Mutations in an antibody Fv modelled against ribosomal protein bS6

The surface covered by the binder comprises one face of a β-sheet, an adjoining loop and parts of the flanking helices. It belongs to small ribosomal subunit protein bS6 from an unclassified member of the Ignavibacteriota. All structures and binding outcomes described here come from computation, and none has been measured.

Target sequence: MAERRRYETTLIINAALEDQEIDAVVSKVTKYIEDNGGEVENIKNAGRRRLAYPINKKYNGCYVHIQFLASSEFQTIYNKFLILEDTILRHLNLDLPDAMIEYRKQRDLEAGKVSTEKVEEKS

Starting Fv: VH: QVQLKESGPGLVAPSQSLSITCTVSGFLRNIYVVHWVRQPPGKGLEWLGMMTDDGYTAYNSALKSRLSISKDNSKSQVFLKMNSLQTDDTAMYYCASEGQNEFFAMHYWGQGTSVTVSS VL: DIVMTQSPSSLAMSVGQKVTMNCKSSQSIPEIFDYESFLAWYQQKPGQSPKLLIYFAFVRASGVPDRFIGSGSGTDFTLTISSVEAEDLADYFCQQHDDESFTFGGGTKVEIK

Predicted complex (target, then binder):
């Protein structure tokens, strides 16, 4: 079977869309990943924020991260798919190595987003 | 696959205007963001301005009274014009692009074109 | 405009040494998901155009060797070359990509002894 690697896509979606429409865009992307042999692991919506410059006269975008497993061969067709989606203003695909994932987990723990020690404190 | 190439006049007299062309190729649907950057000899990089594929422009605030950026979509060209040149405008001039899926950075750079302002 | 200040202005190192250079912004550079700051690093070898090394403060661009390490957040950012090689002789520039000024730092020149 083809070797799968971990990736993260950052999407900037047209923020003028309603939340249900944004969810539909995200679902379309995740379905495309899964239909092509990928496995979606996590989706994180950072919400609407102002862009550094307008894209297609939109001054705000909705930022979404999608973490998934896929083959490296998928990335070419995936990039083309994302470019052709009118509701996606920008995208960025990252190869997400284990060291970067560990760095993020440590930053989440320091920020109090994940408790590590409730059980250990009682022992 | 993505290529940017600058062409300019080389030598320009003081008080005259500079015009530089950036020819862009390799972008799907002709969607790109072009930035202009200059570098005086032996010095650092100075951002000059940018243009999006739909025509939005922004300029370096210290220089914007002298700058304009325009384009010709039929030729995939972006133009930088700078007025009232002085000798300290002597620099290498670059165009660079964020590309279609490489926002947050200037991923593609032209080779640069040298401009000397001298009488 | 956000002002970007780099230090040191130059340094000289032997092959195999660790190189560290700093970039400080006049304003905090925001992050997406508490990880990715809108901050880039470029390498410019003598006689060449700049080349993107790092964006989002720590993400290596395609083809950039693992020895190039970006880090930092807020106003303080660092580029580290874990074991410098002769081909790393270059000027290094940081750039913020958060607002319409797109400001570069003044650069750090790395020389190899």
């Amino acid at each position: 079977m083809a070797e799968r690697r971990r990736y993260e896509t950052t999407l900037i979606i047209n923020a003028a869309l309603e939340d249900q429409e944004i969810d539909a865009v995200v679902s379309k992307v995740t379905k495309y990943i899964e239909d092509n042999g990928g496995e979606v692991e996590n989706i994180k919506n950072a919400g609407r924020r102002r862009l550094a410059y307008p894209i297609n006269k939109k001054y705000n975008g909705c930022y979404v991260h999608i973490q998934f497993l896929a083959s490296s061969e998928f990335q070419t067709i995936y990039n083309k798919f994302l470019i052709l989606e009118d509701t996606i203003l920008r995208h960025l695909n990252l190869d997400l190595p284990d060291a970067m994932i560990e760095y993020r987990k440590q930053r989440d723990l320091e920020a109090g987003k994940v408790s590590t020690e409730k059980v250990e404190e009682k022992s | 696959q993505v290529q940017l190439k600058e062409s300019g006049p080389g030598l320009v007299a003081p008080s005259q205007s500079l015009s530089i062309t950036c020819t862009v190729s390799g972008f799907l649907r002709n969607i790109y963001v072009v930035h202009w950057v200059r570098q005086p000899p032996g010095k650092g990089l100075e951002w000059l301005g940018m243009m999006t594929d739909d025509g939005y422009t922004a300029y370096n605030s210290a220089l914007k009274s002298r700058l304009s950026i325009s384009k010709d979509n039929s030729k995939s060209q972006v133009f930088l014009k700078m007025n009232s040149l002085q000798t300290d405008d002597t620099a290498m001039y670059y165009c660079a692009s964020e590309g279609q899926n490489e926002f947050f950075a200037m991923h593609y750079w032209g080779q640069g074109t040298s401009v000397t302002v001298s009488s | 405009d956000i002002v970007m200040t780099q230090s040191p202005s130059s340094l000289a190192m032997s092959v195999g040494q660790k190189v560290t250079m700093n970039c400080k912004s006049s304003q905090s550079i925001p992050e997406i998901f508490d990880y990715e700051s809108f901050l880039a690093w470029y390498q410019q070898k003598p006689g060449q155009s700049p080349k993107l090394l790092i964006y989002f403060a720590f993400v290596r661009a395609s083809g950039v060797p693992d020895r190039f390490i970006g880090s930092g957040s807020g106003t303080d950012f660092t580029l580290t070359i874990s074991s410098v090689e002769a081909e790393d002789l270059a000027d290094y520039f940081c750039q913020q990509h958060d607002d319409e000024s797109f400001t570069f730092g003044g650069g750090t020149k790395v020389e190899i002894k």

Binder residues carry the prefix H: (heavy chain) or L: (light chain), and target residues have no prefix. Numbering is sequential along each chain and follows no antibody scheme. Each trial is made from, and compared with, the best design so far, called the incumbent.

Trial 1 introduces L:F58S in CDR-L2, where the phenylalanine lies against the helix residues M100 and Y103. The mutation is predicted to favor binding and is carried forward. Serine keeps the contact with Y103, and elsewhere L:I32 reaches R49. Removing the ring may let the light chain settle more comfortably, although the local contacts alone do not explain the gain.

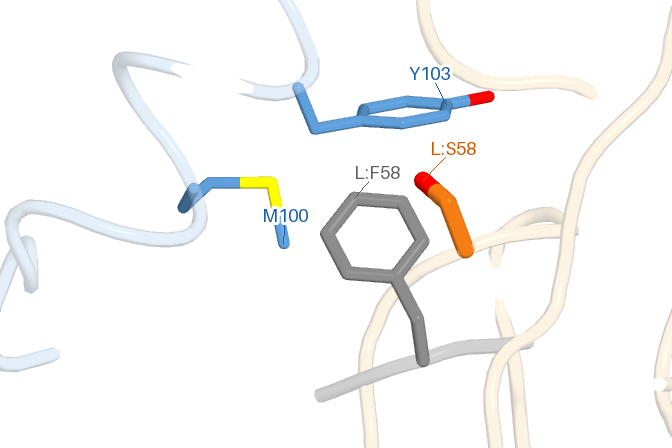
L:F58S beside M100 and Y103, with the old side chain in gray, the new one in orange and target residues in blue. The close-ups each come from a single predicted structure, whose polar contacts are dashed; the text goes by what most predictions agree on, which may be fewer bonds.

Trial 2 makes L:Y35L in CDR-L1, replacing a tyrosine that rests on R104 and D108 and hydrogen-bonds to the latter. Once this change is made, the modelled interaction is undermined, and tyrosine stays. Leucine only grazes R107, while the neighboring L:E36 loses both its salt bridge with R104 and its proximity to E8. A shorter aliphatic side chain probably cannot cover this charged helix face as a flat ring does.

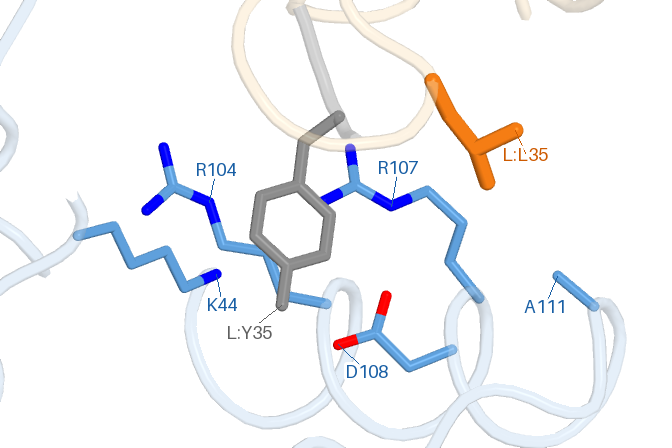
L:Y35L with target residues including R104, R107 and D108.

Trial 3 combines L:I32A and L:D34E in CDR-L1. The isoleucine contacts R49 and Y63, and the aspartate forms salt bridges with K44 and K113 and a backbone hydrogen bond to R107. With both mutations, binding is expected to be poorer, so neither is kept. Alanine still touches Y63 and makes a backbone hydrogen bond to R49, but glutamate loses K113, and L:F33 comes away from Y63 and V64. Looser packing on the sheet is a plausible cause, though the two effects cannot be separated.

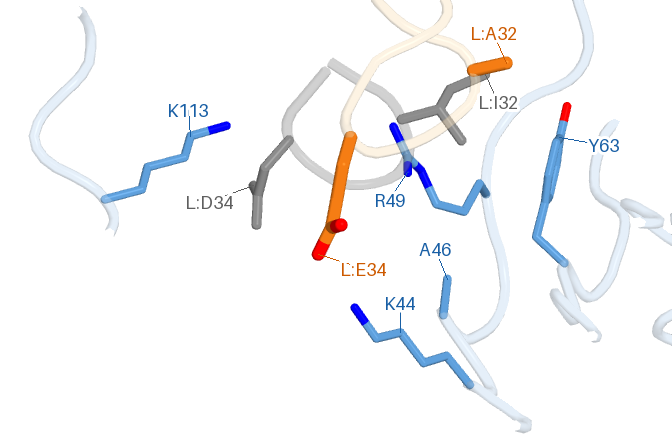
L:I32A and L:D34E with K44, A46, R49, Y63 and K113.

Trial 4 tests H:D53E in CDR-H2, where the aspartate has no lasting contact with the target. Its computed influence on binding is neutral, and the incumbent stands. The longer glutamate forms a salt bridge with R90, whose benefit may be offset by the cost of desolvating and ordering two flexible side chains.

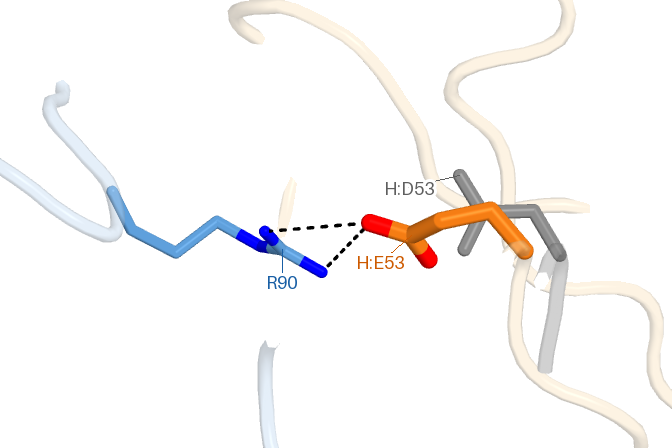
H:D53E and target residue R90.

Trial 5 places L:D99I in CDR-L3, at an aspartate that just brushes A52. After this substitution the predicted interaction remains much as in the incumbent, which is retained. Isoleucine makes only glancing contact with R50 and A52, so the position is probably too peripheral to bury a hydrophobic group.

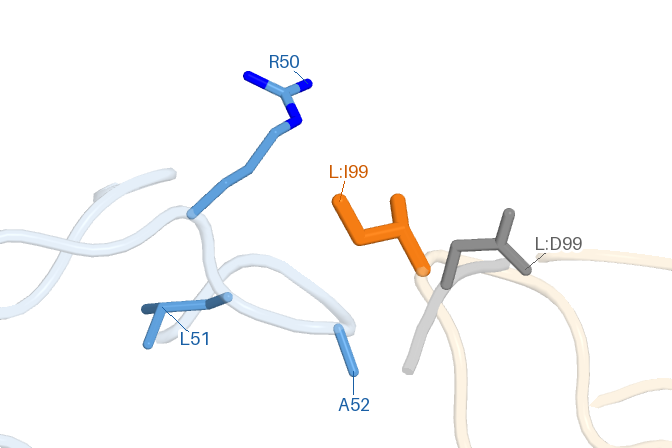
L:D99I near R50, L51 and A52.

Trial 6 makes H:F104I in CDR-H3, where the ring sits against the loop residues A52, Y53 and I55. With isoleucine here, binding is expected to be weaker, and the mutation is dropped. The new side chain contacts L92 on the sheet instead of the loop. This suggests that engaging the loop takes the reach and broad face of an aromatic ring.

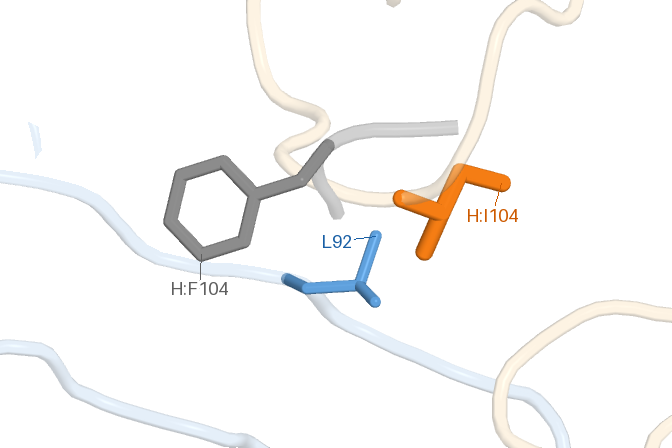
H:F104I and L92, with the old binder superimposed on the new pose.

Trial 7 introduces L:F38I in CDR-L1, at a phenylalanine in contact with Y63. The change disfavors binding in the model and is not adopted. Isoleucine finds no stable partner, and the same loop loses the L:E31 salt bridge to R107 and the contacts of L:I32 with R49 and L:F33 with K44. New heavy-chain contacts with I83, D86 and H91 evidently do not compensate. The ring may both cover Y63 and brace CDR-L1.

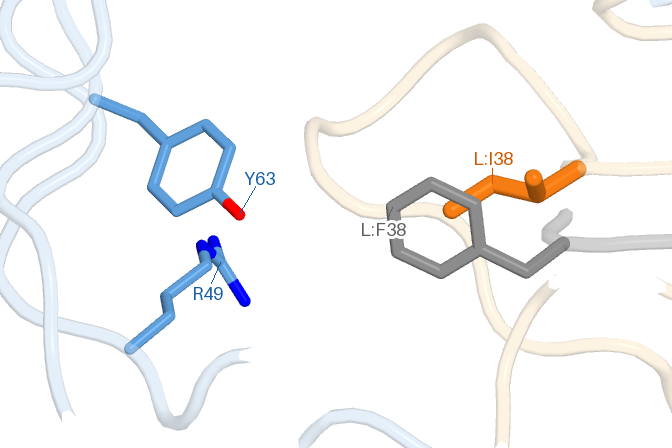
L:F38I with R49 and Y63.

Trial 8 tests L:E36S in CDR-L1. The glutamate forms a salt bridge with R104 but also lies near the like-charged E8. Once serine is in place, the computed interaction is essentially preserved, and the incumbent is unchanged. Serine makes no persistent contact, while L:F33 picks up T10. Losing an attraction and a repulsion together may leave little net effect.

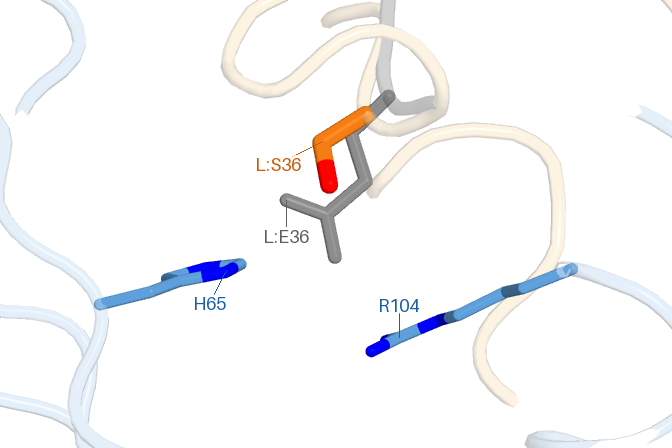
L:E36S with target residues H65 and R104.

Trial 9 pairs H:Y56K in CDR-H2 with L:F38M. The tyrosine lies against P54 and Y59, and the phenylalanine against Y63. If both are replaced, predicted binding is poorer, so the pair is discarded. Lysine retains only P54, methionine does not engage the target, and the binder shifts. Heavy-chain contacts with I83 and K57 appear, but H:E98 loses its packing against Y53 and CDR-L1 loses contacts with R49 and K44. The resemblance to trial 7 points to the missing L:F38 ring, although the lysine may also contribute.

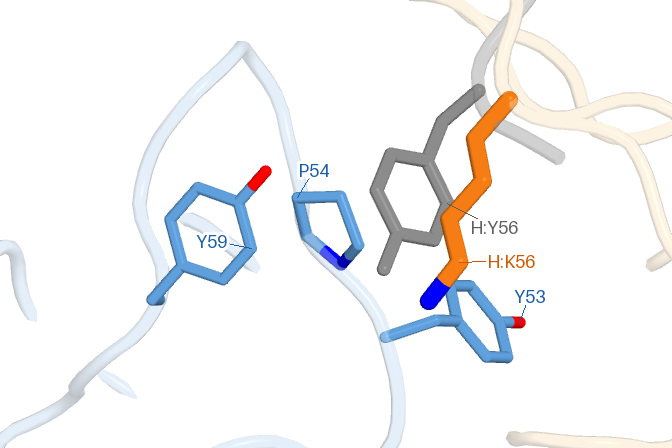
H:Y56K with Y53, P54 and Y59.

Trial 10 makes L:E36M, replacing the glutamate that pairs with R104 and sits close to E8. This mutation is predicted to favor binding and enters the incumbent. Methionine lies against target H65, L:F33 gains N45, and L:D34 touches A111 while approaching the like-charged D108. Because serine also removed the charge without a benefit, the gain probably comes from a nonpolar side chain long enough to reach the sheet.

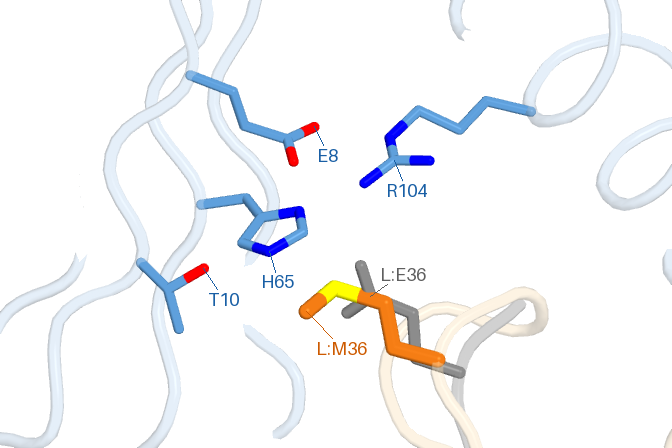
L:E36M among target residues E8, T10, H65 and R104.

Trial 11 combines H:L28S in CDR-H1 with L:Y35W. In the incumbent, the leucine has no consistent contact, whereas the tyrosine hydrogen-bonds to target H65 and rests against it, R104 and R107. Once both mutations are made, the modelled interaction is strengthened, and both are carried forward. Serine likewise makes no regular contact, tryptophan lies on R104, and L:M36 moves from H65 to T10. The recent contacts with N45 and A111 disappear. An indole suits an arginine partner and could account for the gain, but neither mutation is tested alone.

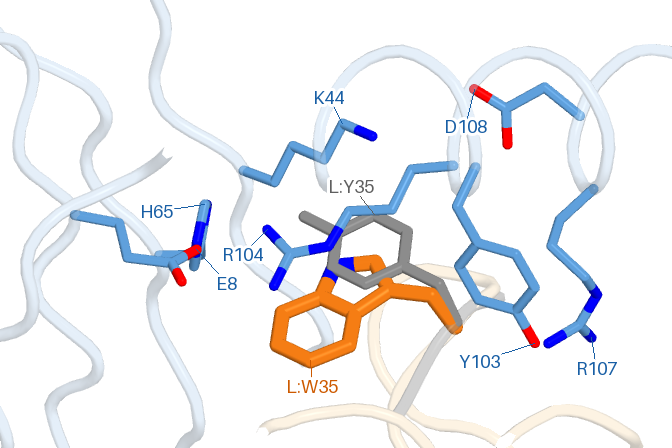
L:Y35W with target residues including H65, R104, R107 and D108.

Trial 12 tests L:D99E at the aspartate that lightly touches A52. With glutamate, binding is expected to be comparable, and aspartate is kept. The contact with A52 stays marginal, although L:F102 now also meets that residue. As with isoleucine, the result suggests a tolerant position at the rim.

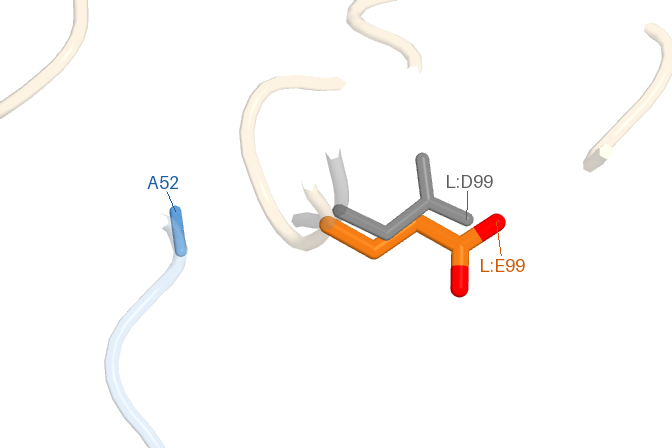
L:D99E beside A52.

Trial 13 joins H:F104Y with L:V59I in CDR-L2. The phenylalanine contacts Y53 and I55, and the valine only skims L94, M100 and R104. Together the mutations have a neutral predicted influence, and neither is taken up. Tyrosine lies against A52 and Y53, and isoleucine makes firmer contact with L94. Unlike the isoleucine of trial 6, tyrosine keeps a ring on the loop, which may explain the tolerance, though opposing effects of the two changes cannot be excluded.

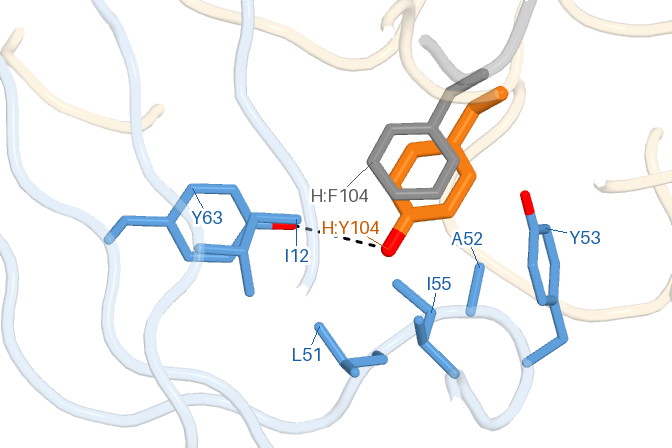
H:F104Y with target residues including A52, Y53 and I55.

Trial 14 combines L:I32M with the reversion L:S58F. The isoleucine contacts R49 and Y63, and the serine now touches both M100 and Y103. After these changes the computed interaction is weakened, and the incumbent stands. Methionine meets T10 and Y63 and exchanges packing on R49 for a backbone hydrogen bond, while phenylalanine has the same partners as serine. Trial 1 makes the restored ring a likely cause, leaving the effect of methionine unresolved.

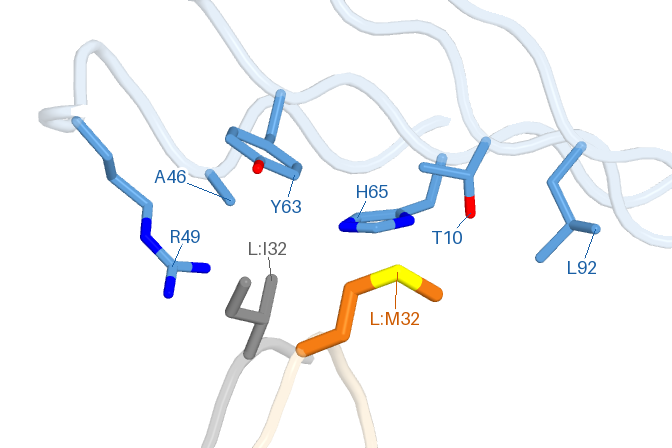
L:I32M with target residues including T10, R49 and Y63.

Trial 15 introduces H:D54S in CDR-H2, where the aspartate has only faint contact with N56 and K57. If serine is substituted, binding is expected to be similar, and the change is not retained. Serine has no steady partner, which suggests that those peripheral contacts contribute little.

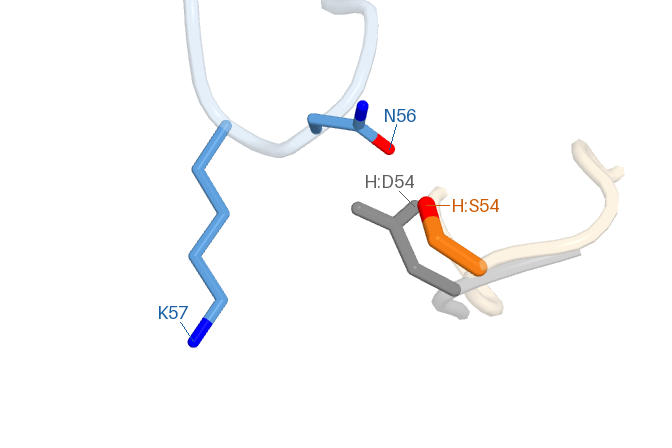
H:D54S near N56 and K57.

The best design overall is that of trial 11, carrying H:L28S, L:Y35W, L:E36M and L:F58S. It is predicted to bind far better than the starting Fv, and its interface is modelled with confidence.

Final Fv: VH: QVQLKESGPGLVAPSQSLSITCTVSGFSRNIYVVHWVRQPPGKGLEWLGMMTDDGYTAYNSALKSRLSISKDNSKSQVFLKMNSLQTDDTAMYYCASEGQNEFFAMHYWGQGTSVTVSS VL: DIVMTQSPSSLAMSVGQKVTMNCKSSQSIPEIFDWMSFLAWYQQKPGQSPKLLIYFASVRASGVPDRFIGSGSGTDFTLTISSVEAEDLADYFCQQHDDESFTFGGGTKVEIK

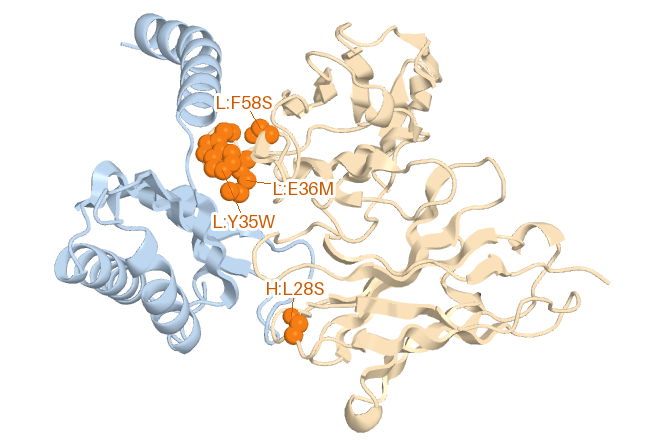
The final complex, with the target in pale blue, the binder in pale orange and the side chains that differ from the start as orange spheres.

The predictions favor a binder that covers the target's loop and sheet with aromatic and other nonpolar side chains. On the loop, Y53 is surrounded by H:V33, H:M50, H:T52, H:Y56, H:F104 and L:F102 and hydrogen-bonds to H:E98, and a ring at H:104 appears important. On the sheet, H:F103 covers R90 to L92, L:Y55 and L:F56 meet L92, and L:I32, L:F33 and L:F38 gather around Y63. Here the models prefer phenylalanine at L:38 and a long nonpolar residue such as methionine at L:36. Along the helix, where L:E31 pairs with R107, they favor a small residue at L:58 and an aromatic one at L:35 facing R104.

The predictions argue against aliphatic replacements for the rings at H:104, L:35 and L:38, and against phenylalanine at L:58. Replacing L:I32 also calls for caution, although it is changed only in pairs. An added salt bridge at H:53 and the substitutions tried at H:54 and L:99 bring no clear predicted advantage.